Student: The target is a DNA-binding MarR family transcriptional regulator from Salinicoccus: MDNSNLDDRLCFNLYNIQRRVNRFYSDHVLHDTDLTYTQYLVLTLLWQHEKLNLKSVAELLQLDNATVSPLVKRIESAGYVKREKDIYDQRHVYITATEAGKELEEKIGRRHTLFIDNLSLEADEIQGLLDTLKQIDSNLNKLKTTQH

The starting antibody Fv is: VH: QVQLVQSGAEVKKPGSSVKVSCKASGGIVFSKRISWVRQAPGQGLEWMGWIRAKRGEKNYAQKFQGRVIITADESSNTAYMELNSLKSEDTAVYYCAKGVNVYVYSKGRFLLIPIDIWGQGTMVTVSS VL: DIVLTQTPLSLPVSLGDQASISCRSSQSIENSYGNTELHWYLQKPGQSPKLLIYKVSIPLSGVPDRFSGSGSGTDFTLKISRVEAEDLGVYFCSQRAKSATRTFGAGTKLELK

Backbone model:
Amino acid sequence: MDNSNLDDRLCFNLYNIQRRVNRFYSDHVLHDTDLTYTQYLVLTLLWQHEKLNLKSVAELLQLDNATVSPLVKRIESAGYVKREKDIYDQRHVYITATEAGKELEEKIGRRHTLFIDNLSLEADEIQGLLDTLKQIDSNLNKLKTTQH
Amino acid sequence: QVQLVQSGAEVKKPGSSVKVSCKASGGIVFSKRISWVRQAPGQGLEWMGWIRAKRGEKNYAQKFQGRVIITADESSNTAYMELNSLKSEDTAVYYCAKGVNVYVYSKGRFLLIPIDIWGQGTMVTVSS
Amino acid sequence: DIVLTQTPLSLPVSLGDQASISCRSSQSIENSYGNTELHWYLQKPGQSPKLLIYKVSIPLSGVPDRFSGSGSGTDFTLKISRVEAEDLGVYFCSQRAKSATRTFGAGTKLELK
């Protein structure tokens, strides 16, 4: 592997692909929703789990609460989610999709399908890539917890 | 939607060869794999191999290595499976298949599921 | 490599019966992330196989609620709660290897008594 060649570096390829996927979602999946990719990921969680508190959203996205709170606020301002306080403990806020947010799932899901189809990857290739990415993530976490 | 249409039934003598075609309609298919599977009468399914023509890749099951040739003609959107040195045991229905992704609504969620689409099958009978 | 063994090979039923079909693999087919590429197909006479159940337990669109799949490790089951005439045919389990090779069970013929 030629480390002087940028095209052969793992870090550059991951960075470039992530940037281009975000651009594709912005241009072709989310273009009429005024949502960013990260805001779309929050909606995806609410379609899967129906109801989450802010902490759970942050944990599932591997972001801190300070990052997630403005994302949720923007999605709420767009009318796709609502926040409700727990009647038994008003420090707990639950987030659910609105009717408008639920209606987005079908439209965005069809566009997501087109994105996947355009990659022309076999199911085993996608699974193999996901397994490798999970291994990389696990090893990066081990590096974070290693004492110096 | 992509559809796979195969050539008609064939009757062959032992020792001869057969070449079955699989024409795809509704799109360009050779960026993904076209697989061949056979089924002898009253028997299960037996994978034979695949071709991914855009990548120049093939894979044959060990049982058929040396007897099967899988090719593609990208201009006609057609894949071919040729089986040589036919025996009576090669009497079977031969299918081509291709993976596609479908968007499925299940239990209140949309899921993206990879499925196979299959040709209609080609009966090859090997008899003396 | 992996062998899938189906039992029974023939399952005679009356309409309205419950049917249960077993698929056993020669070794565990669950990957380290908990995913199991074990699928169920139905082949009706004169037709190509059609996928019914994806990854052990996920029914495809249009598959009736009477079909359910379960299992883990090496042992997998397809159940039909109330057999209808349209359910008759041959059921196959299948698994996918890393090189996109596939292994199929020998099939279970669901037929009228």

Tutor: Every structure and binding effect here, however plausible, is computed rather than measured.

Student: Numbering each chain sequentially, I claim that heavy Y103T/light Y33D binds better than the starting sequence. Agree or disagree?

Tutor: Disagree; it is predicted to bind worse. In the parent sequence, heavy Y103 rests against target G109, while light Y33 lies against target D131 and hydrogen bonds to its backbone. The candidate has no reliable pose. An aspartate beside D131 may be repelled, but both rings go at once, so the blame cannot be assigned.

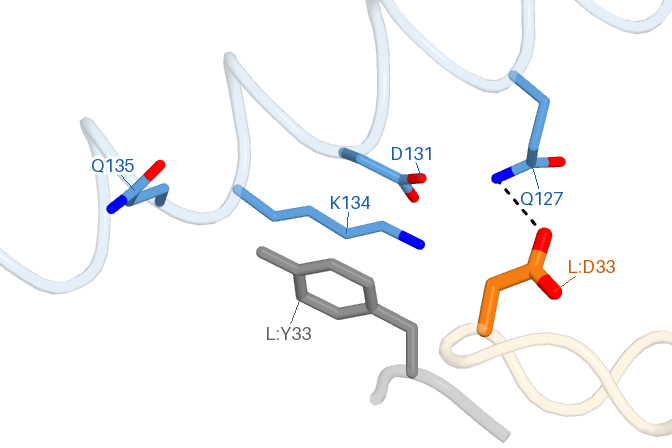
Light Y33D near target Q127, D131, K134 and Q135, with the old side chain gray, the new one orange and target residues blue. The close-ups each come from a single predicted structure, whose polar contacts are dashed; the text goes by what most predictions agree on, which may be fewer bonds.

Student: Does heavy N101R hurt binding?

Tutor: Yes, predicted binding suffers badly. Heavy N101, in CDR-H3, hydrogen bonds to target D117, and with arginine the complex cannot be modelled with confidence. Pairing arginine with aspartate sounds attractive, but the site probably lacks room for so long a side chain.

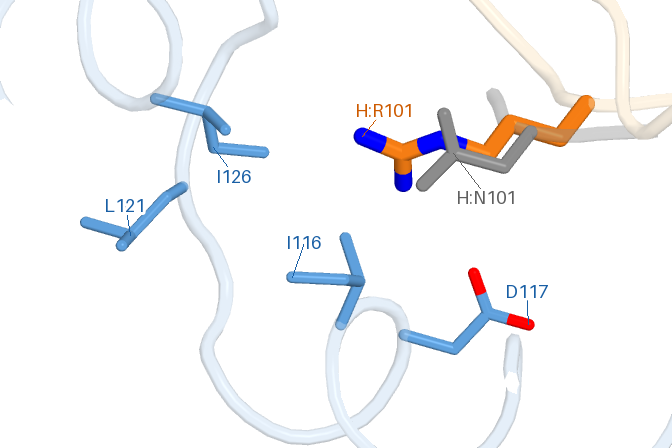
Heavy N101R with target I116, D117, L121 and I126.

Student: I'm deciding whether to order heavy R33H/F110R. Does it bind better or worse than the parent sequence?

Tutor: Much worse; predicted binding drops sharply. Heavy R33, in CDR-H1, forms salt bridges with target D124 and E125, and meets E122 through packing and a backbone hydrogen bond. Heavy F110, in CDR-H3, lies against target E105 and E106. The candidate's placement is uncertain, and this pair alone cannot tell us which loss matters.

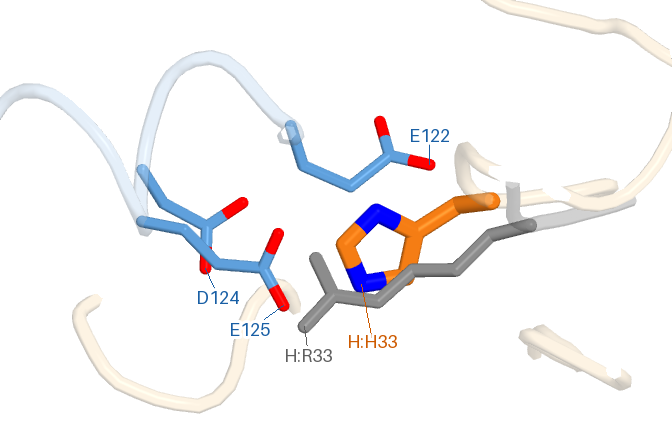
Heavy R33H, laid onto the parent's pose, with target E122, D124 and E125.

Student: Suppose I claim that heavy R33H alone beats the parent sequence. Do you agree?

Tutor: No, it is predicted to bind worse, with no dependable pose. Histidine is shorter and mostly neutral, so it probably cannot replace the salt bridges to target D124 and E125. The drop is smaller than for the pair, suggesting that heavy F110R adds harm there.

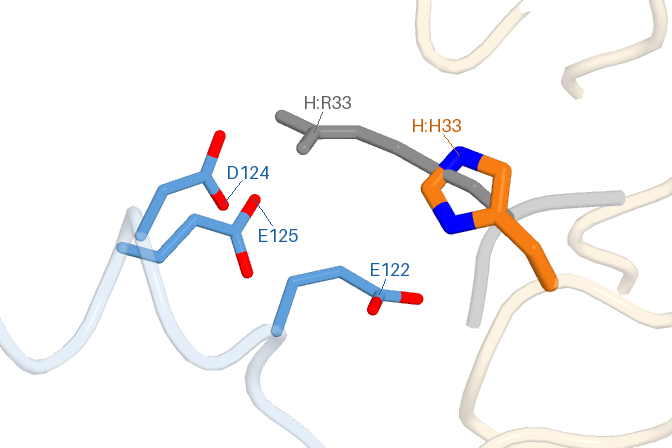
Heavy R33H beside target E122, D124 and E125.

Student: Does heavy R33K hurt binding?

Tutor: Yes, modelled binding weakens, and no clear pose emerges. Lysine keeps the positive charge, so charge alone seems insufficient. Arginine's broad guanidinium group may be what lets it engage target D124 and E125 together.

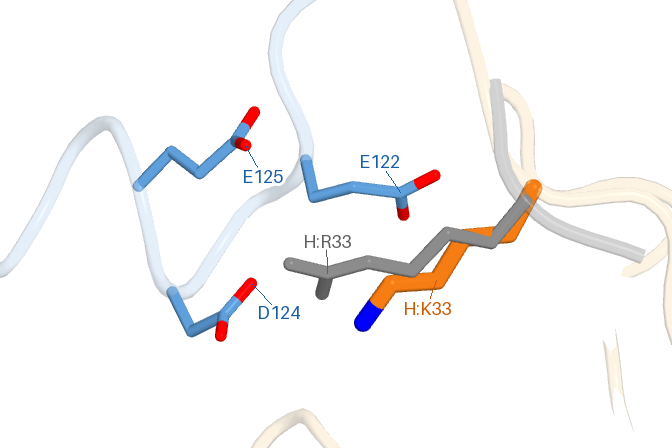
Heavy R33K beside target E122, D124 and E125.

Student: If I order heavy L112T, should I expect better or worse binding?

Tutor: Better; predicted binding improves. Leucine at this CDR-H3 position touches target T113 and I116. Threonine gives up I116 but stays against T113 and hydrogen bonds to it. Heavy N101 also gains a backbone hydrogen bond to target D117, and heavy Y103 reaches target E106 and R110. A small polar residue may let the loop sit closer to the helix. This candidate becomes the parent sequence.

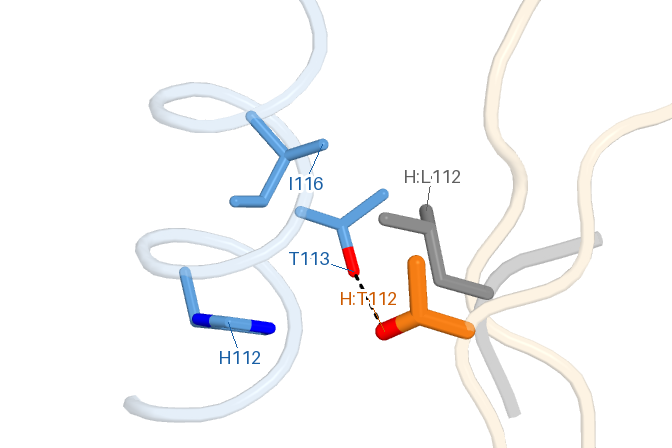
Heavy L112T with target H112, T113 and I116.

Student: My claim is that heavy R52Y/V102Q improves on that parent. Agree or disagree?

Tutor: Disagree; it is predicted to bind far worse. Heavy R52, in CDR-H2, forms a salt bridge with target E125 and a hydrogen bond to the S120 backbone. Tyrosine touches E122 and E125 and hydrogen bonds to E125, but carries no charge. Heavy V102 only grazes target T113, and glutamine finds no lasting partner.

Elsewhere, heavy R33 gains a salt bridge to target E122, but heavy P114 loses target A123, and light Y33 loses its packing against target K134 and its bond to the Q135 backbone. Removing the arginine is the likelier cause, though neither mutation is isolated.

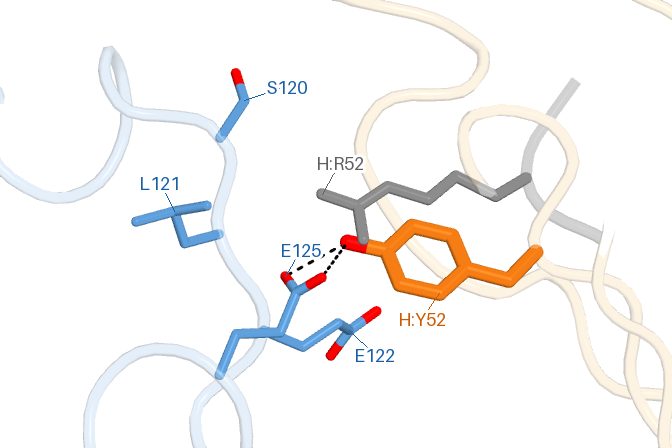
Heavy R52Y with target S120, L121, E122 and E125.

Student: Does heavy R33G/light Y33R hurt binding?

Tutor: Yes, the predicted loss is large, and there is no trustworthy pose. Glycine removes the heavy side chain that pairs with target D124, while arginine replaces the light tyrosine lying against target D131, K134 and Q135. The result fits the earlier sensitivity of heavy R33, but the light mutation's share is unknown.

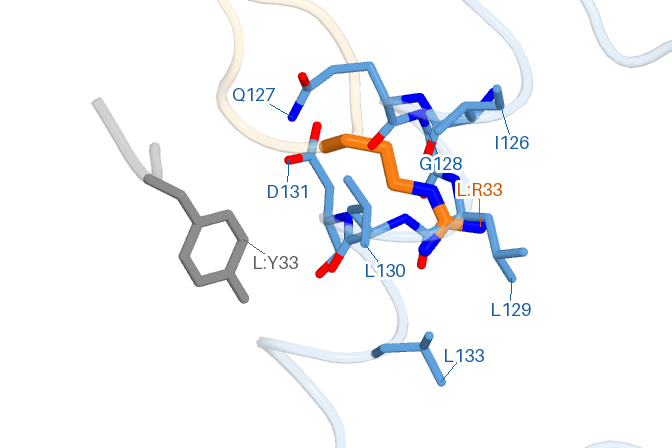
Light Y33R, laid onto the parent's pose, near target Q127, L130 and D131.

Student: I'm considering ordering light K98R. Is it better or worse than the parent sequence?

Tutor: Neither; predicted binding is about the same. This CDR-L3 lysine only brushes target D124, and arginine makes no persistent contact, so little is gained or lost. The parent keeps lysine.

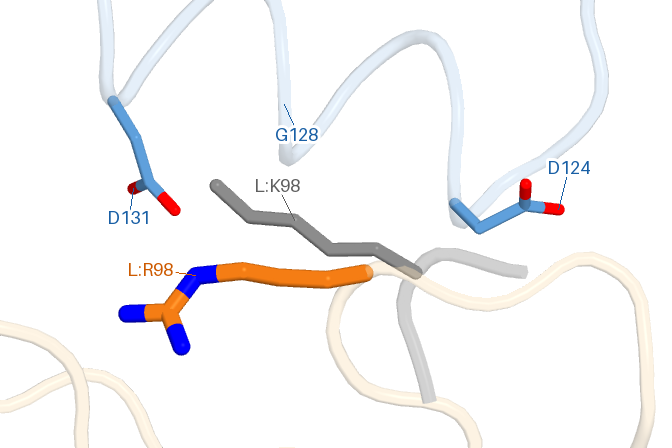
Light K98R with target D124, G128 and D131.

Student: I claim that heavy Y103F/light Y33N is a better binder than the parent sequence. Agree or disagree?

Tutor: Agree, it is predicted to bind better. Heavy F103 loses tyrosine's hydrogen bond to the target E105 backbone but keeps the ring against E106, G109, R110 and T113. Light N33 gives up tyrosine's broad contact and merely skims target Q127 and K134, while neighbouring light S32 gains a hydrogen bond to target D131. A smaller residue may let CDR-L1 settle differently, but neither mutation can take sole credit. Both are carried forward.

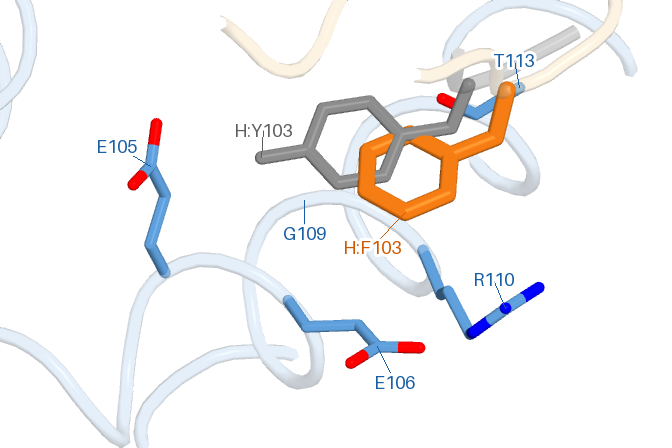
Heavy Y103F with target E105, E106, G109, R110 and T113.

Student: Does heavy T112Q hurt binding?

Tutor: Yes, modelled binding falls steeply. Glutamine keeps both the packing and the hydrogen bond with target T113 and adds contact with I116, so the contacts do not explain the drop. Leucine also reaches I116 and also trails threonine, which suggests that longer side chains fit poorly here.

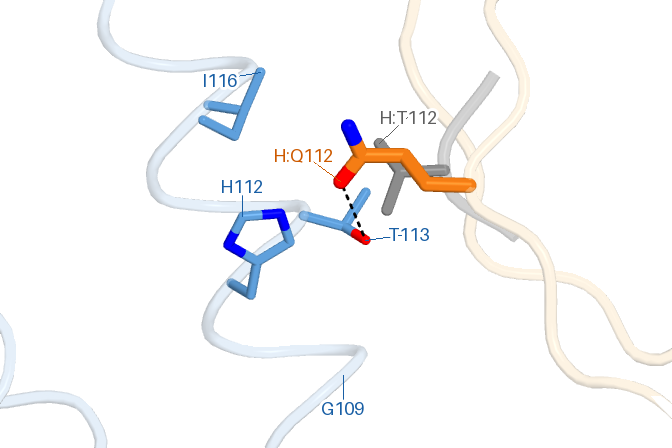
Heavy T112Q with target G109, H112, T113 and I116.

Student: Would heavy F110L/T112L be a better or worse binder to order?

Tutor: Far worse, by prediction, and its pose is unresolved. Leucine at heavy 112 cannot make threonine's hydrogen bond to target T113, and leucine at heavy 110 removes the flat ring lying across target E105 and E106. Undoing the earlier gain probably contributes, but the cost of F110L alone is unknown.

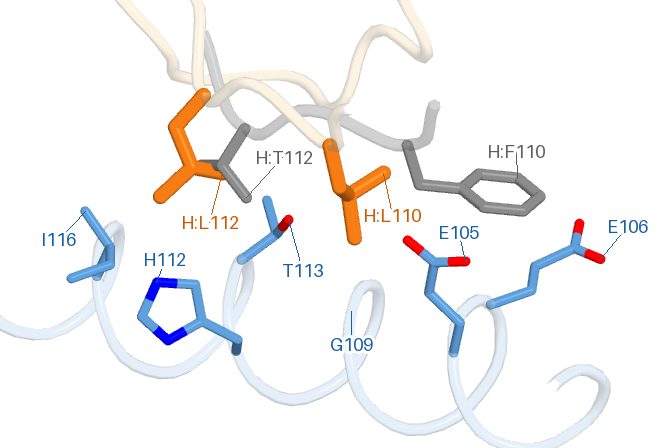
Heavy F110L/T112L with target E105, E106, T113 and I116.

Student: Say I claim that heavy R33Y outperforms the parent sequence. Do you agree?

Tutor: I disagree; computed binding is far worse, with no convincing pose. Tyrosine can pack and donate a hydrogen bond, but it cannot form arginine's salt bridges with target D124 and E125. A bulky neutral ring seems poorly matched to this acidic patch.

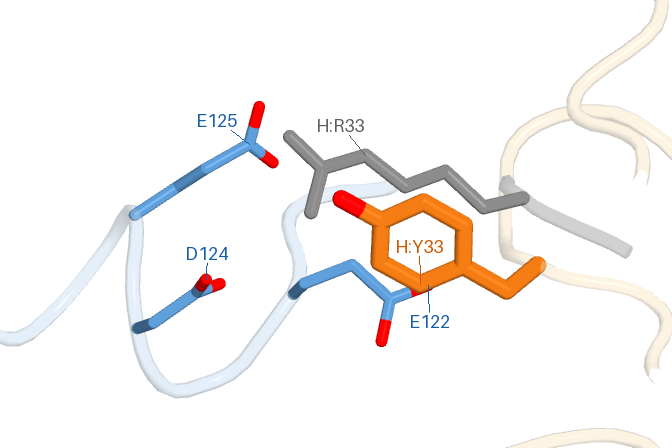
Heavy R33Y beside target E122, D124 and E125.

Student: Does light A97R hurt binding?

Tutor: No, predicted binding is essentially unchanged. This CDR-L3 alanine scarcely reaches target D124, and arginine forms no stable contact. An added charge presumably needs to point at a partner to help. Alanine stays.

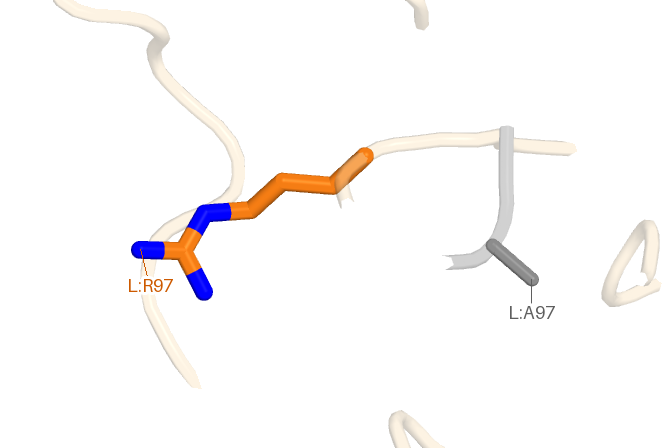
Light A97R, with the parent laid onto the new pose and no target residue close enough to draw.

Student: I'm weighing an order of heavy F103L. Does it bind better or worse than the parent sequence?

Tutor: Better; modelled binding improves. Leucine keeps the contacts with target G109 and R110 while giving up E106 and T113. Meanwhile, heavy F110 gains a backbone hydrogen bond to target E105, heavy T112 meets target H112, and light S32 gains a backbone hydrogen bond to target K134. Glycine leaves a shallow hollow on a helix, and leucine may fit this one in a way that lets other residues settle. It joins the parent sequence.

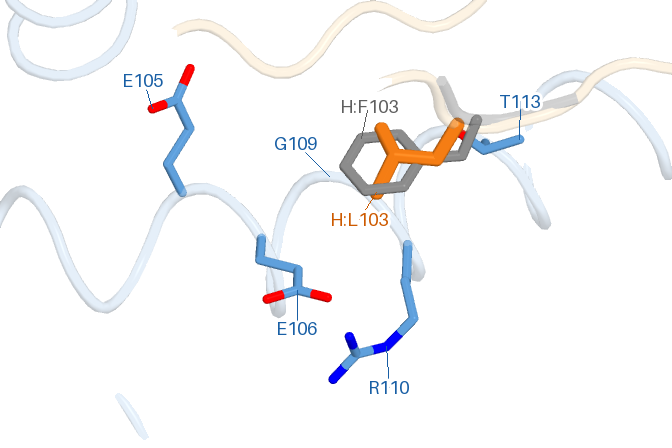
Heavy F103L with target E105, E106, G109, R110 and T113.

Student: I claim that heavy K32L/F110R binds better than this parent. Agree or disagree?

Tutor: Disagree; it is predicted to bind far worse and cannot be placed reliably. Heavy K32 lies along target S120 and E122, and leucine removes its charge from an acidic neighbourhood. Heavy F110R removes the ring against target E105 and E106. Nearby glutamates apparently do not guarantee that arginine suits, although the two effects cannot be separated.

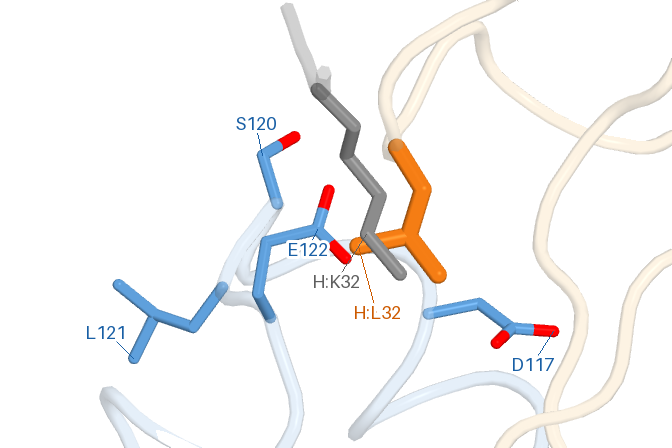
Heavy K32L with target D117, S120, L121 and E122.

Student: Does heavy R33N/N101S hurt binding?

Tutor: Yes, predicted binding drops greatly, leaving no credible pose. Asparagine at heavy 33 lacks the charge to pair with target D124 and E125. Serine may be too short to reproduce heavy N101's packing and hydrogen bonding with target D117. Either or both could be responsible.

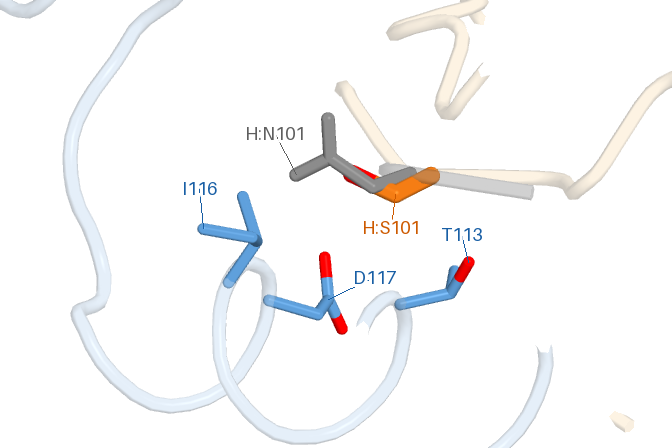
Heavy N101S, laid onto the parent's pose, with target T113, I116 and D117.

Student: Which candidate is best overall?

Tutor: The one carrying heavy Y103L/L112T and light Y33N. It is predicted to bind far better than the start, with a confidently modelled interface: VH: QVQLVQSGAEVKKPGSSVKVSCKASGGIVFSKRISWVRQAPGQGLEWMGWIRAKRGEKNYAQKFQGRVIITADESSNTAYMELNSLKSEDTAVYYCAKGVNVLVYSKGRFLTIPIDIWGQGTMVTVSS VL: DIVLTQTPLSLPVSLGDQASISCRSSQSIENSNGNTELHWYLQKPGQSPKLLIYKVSIPLSGVPDRFSGSGSGTDFTLKISRVEAEDLGVYFCSQRAKSATRTFGAGTKLELK

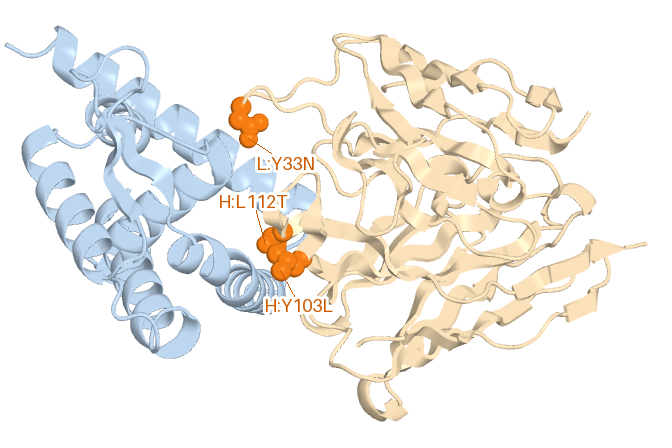
The whole final complex, with the target pale blue, the binder pale orange and side chains that differ from the start as orange spheres.

Student: What does this target want from a binder?

Tutor: The predictions favor arginines facing the acidic patch, with heavy R33 pairing with target D124 and E125 and, on less direct evidence, heavy R52 with E125. Heavy S31 and K32 hold the adjoining target loop at S120. Along the target helix, they favor compact CDR-H3 residues: asparagine at heavy 101 for D117, leucine at heavy 103 for G109 and R110, and threonine at heavy 112 for T113. The heavy F110 ring seems worth keeping, though it is never changed alone.

In the best model, light N31 bonds to target Q127, light S32 to target D131 and K134, and light K98 now forms a salt bridge with D131. The predictions argue against replacing heavy R33, even with lysine, and against long side chains at heavy 101 or 112. They show no benefit from arginine at light 97 or 98.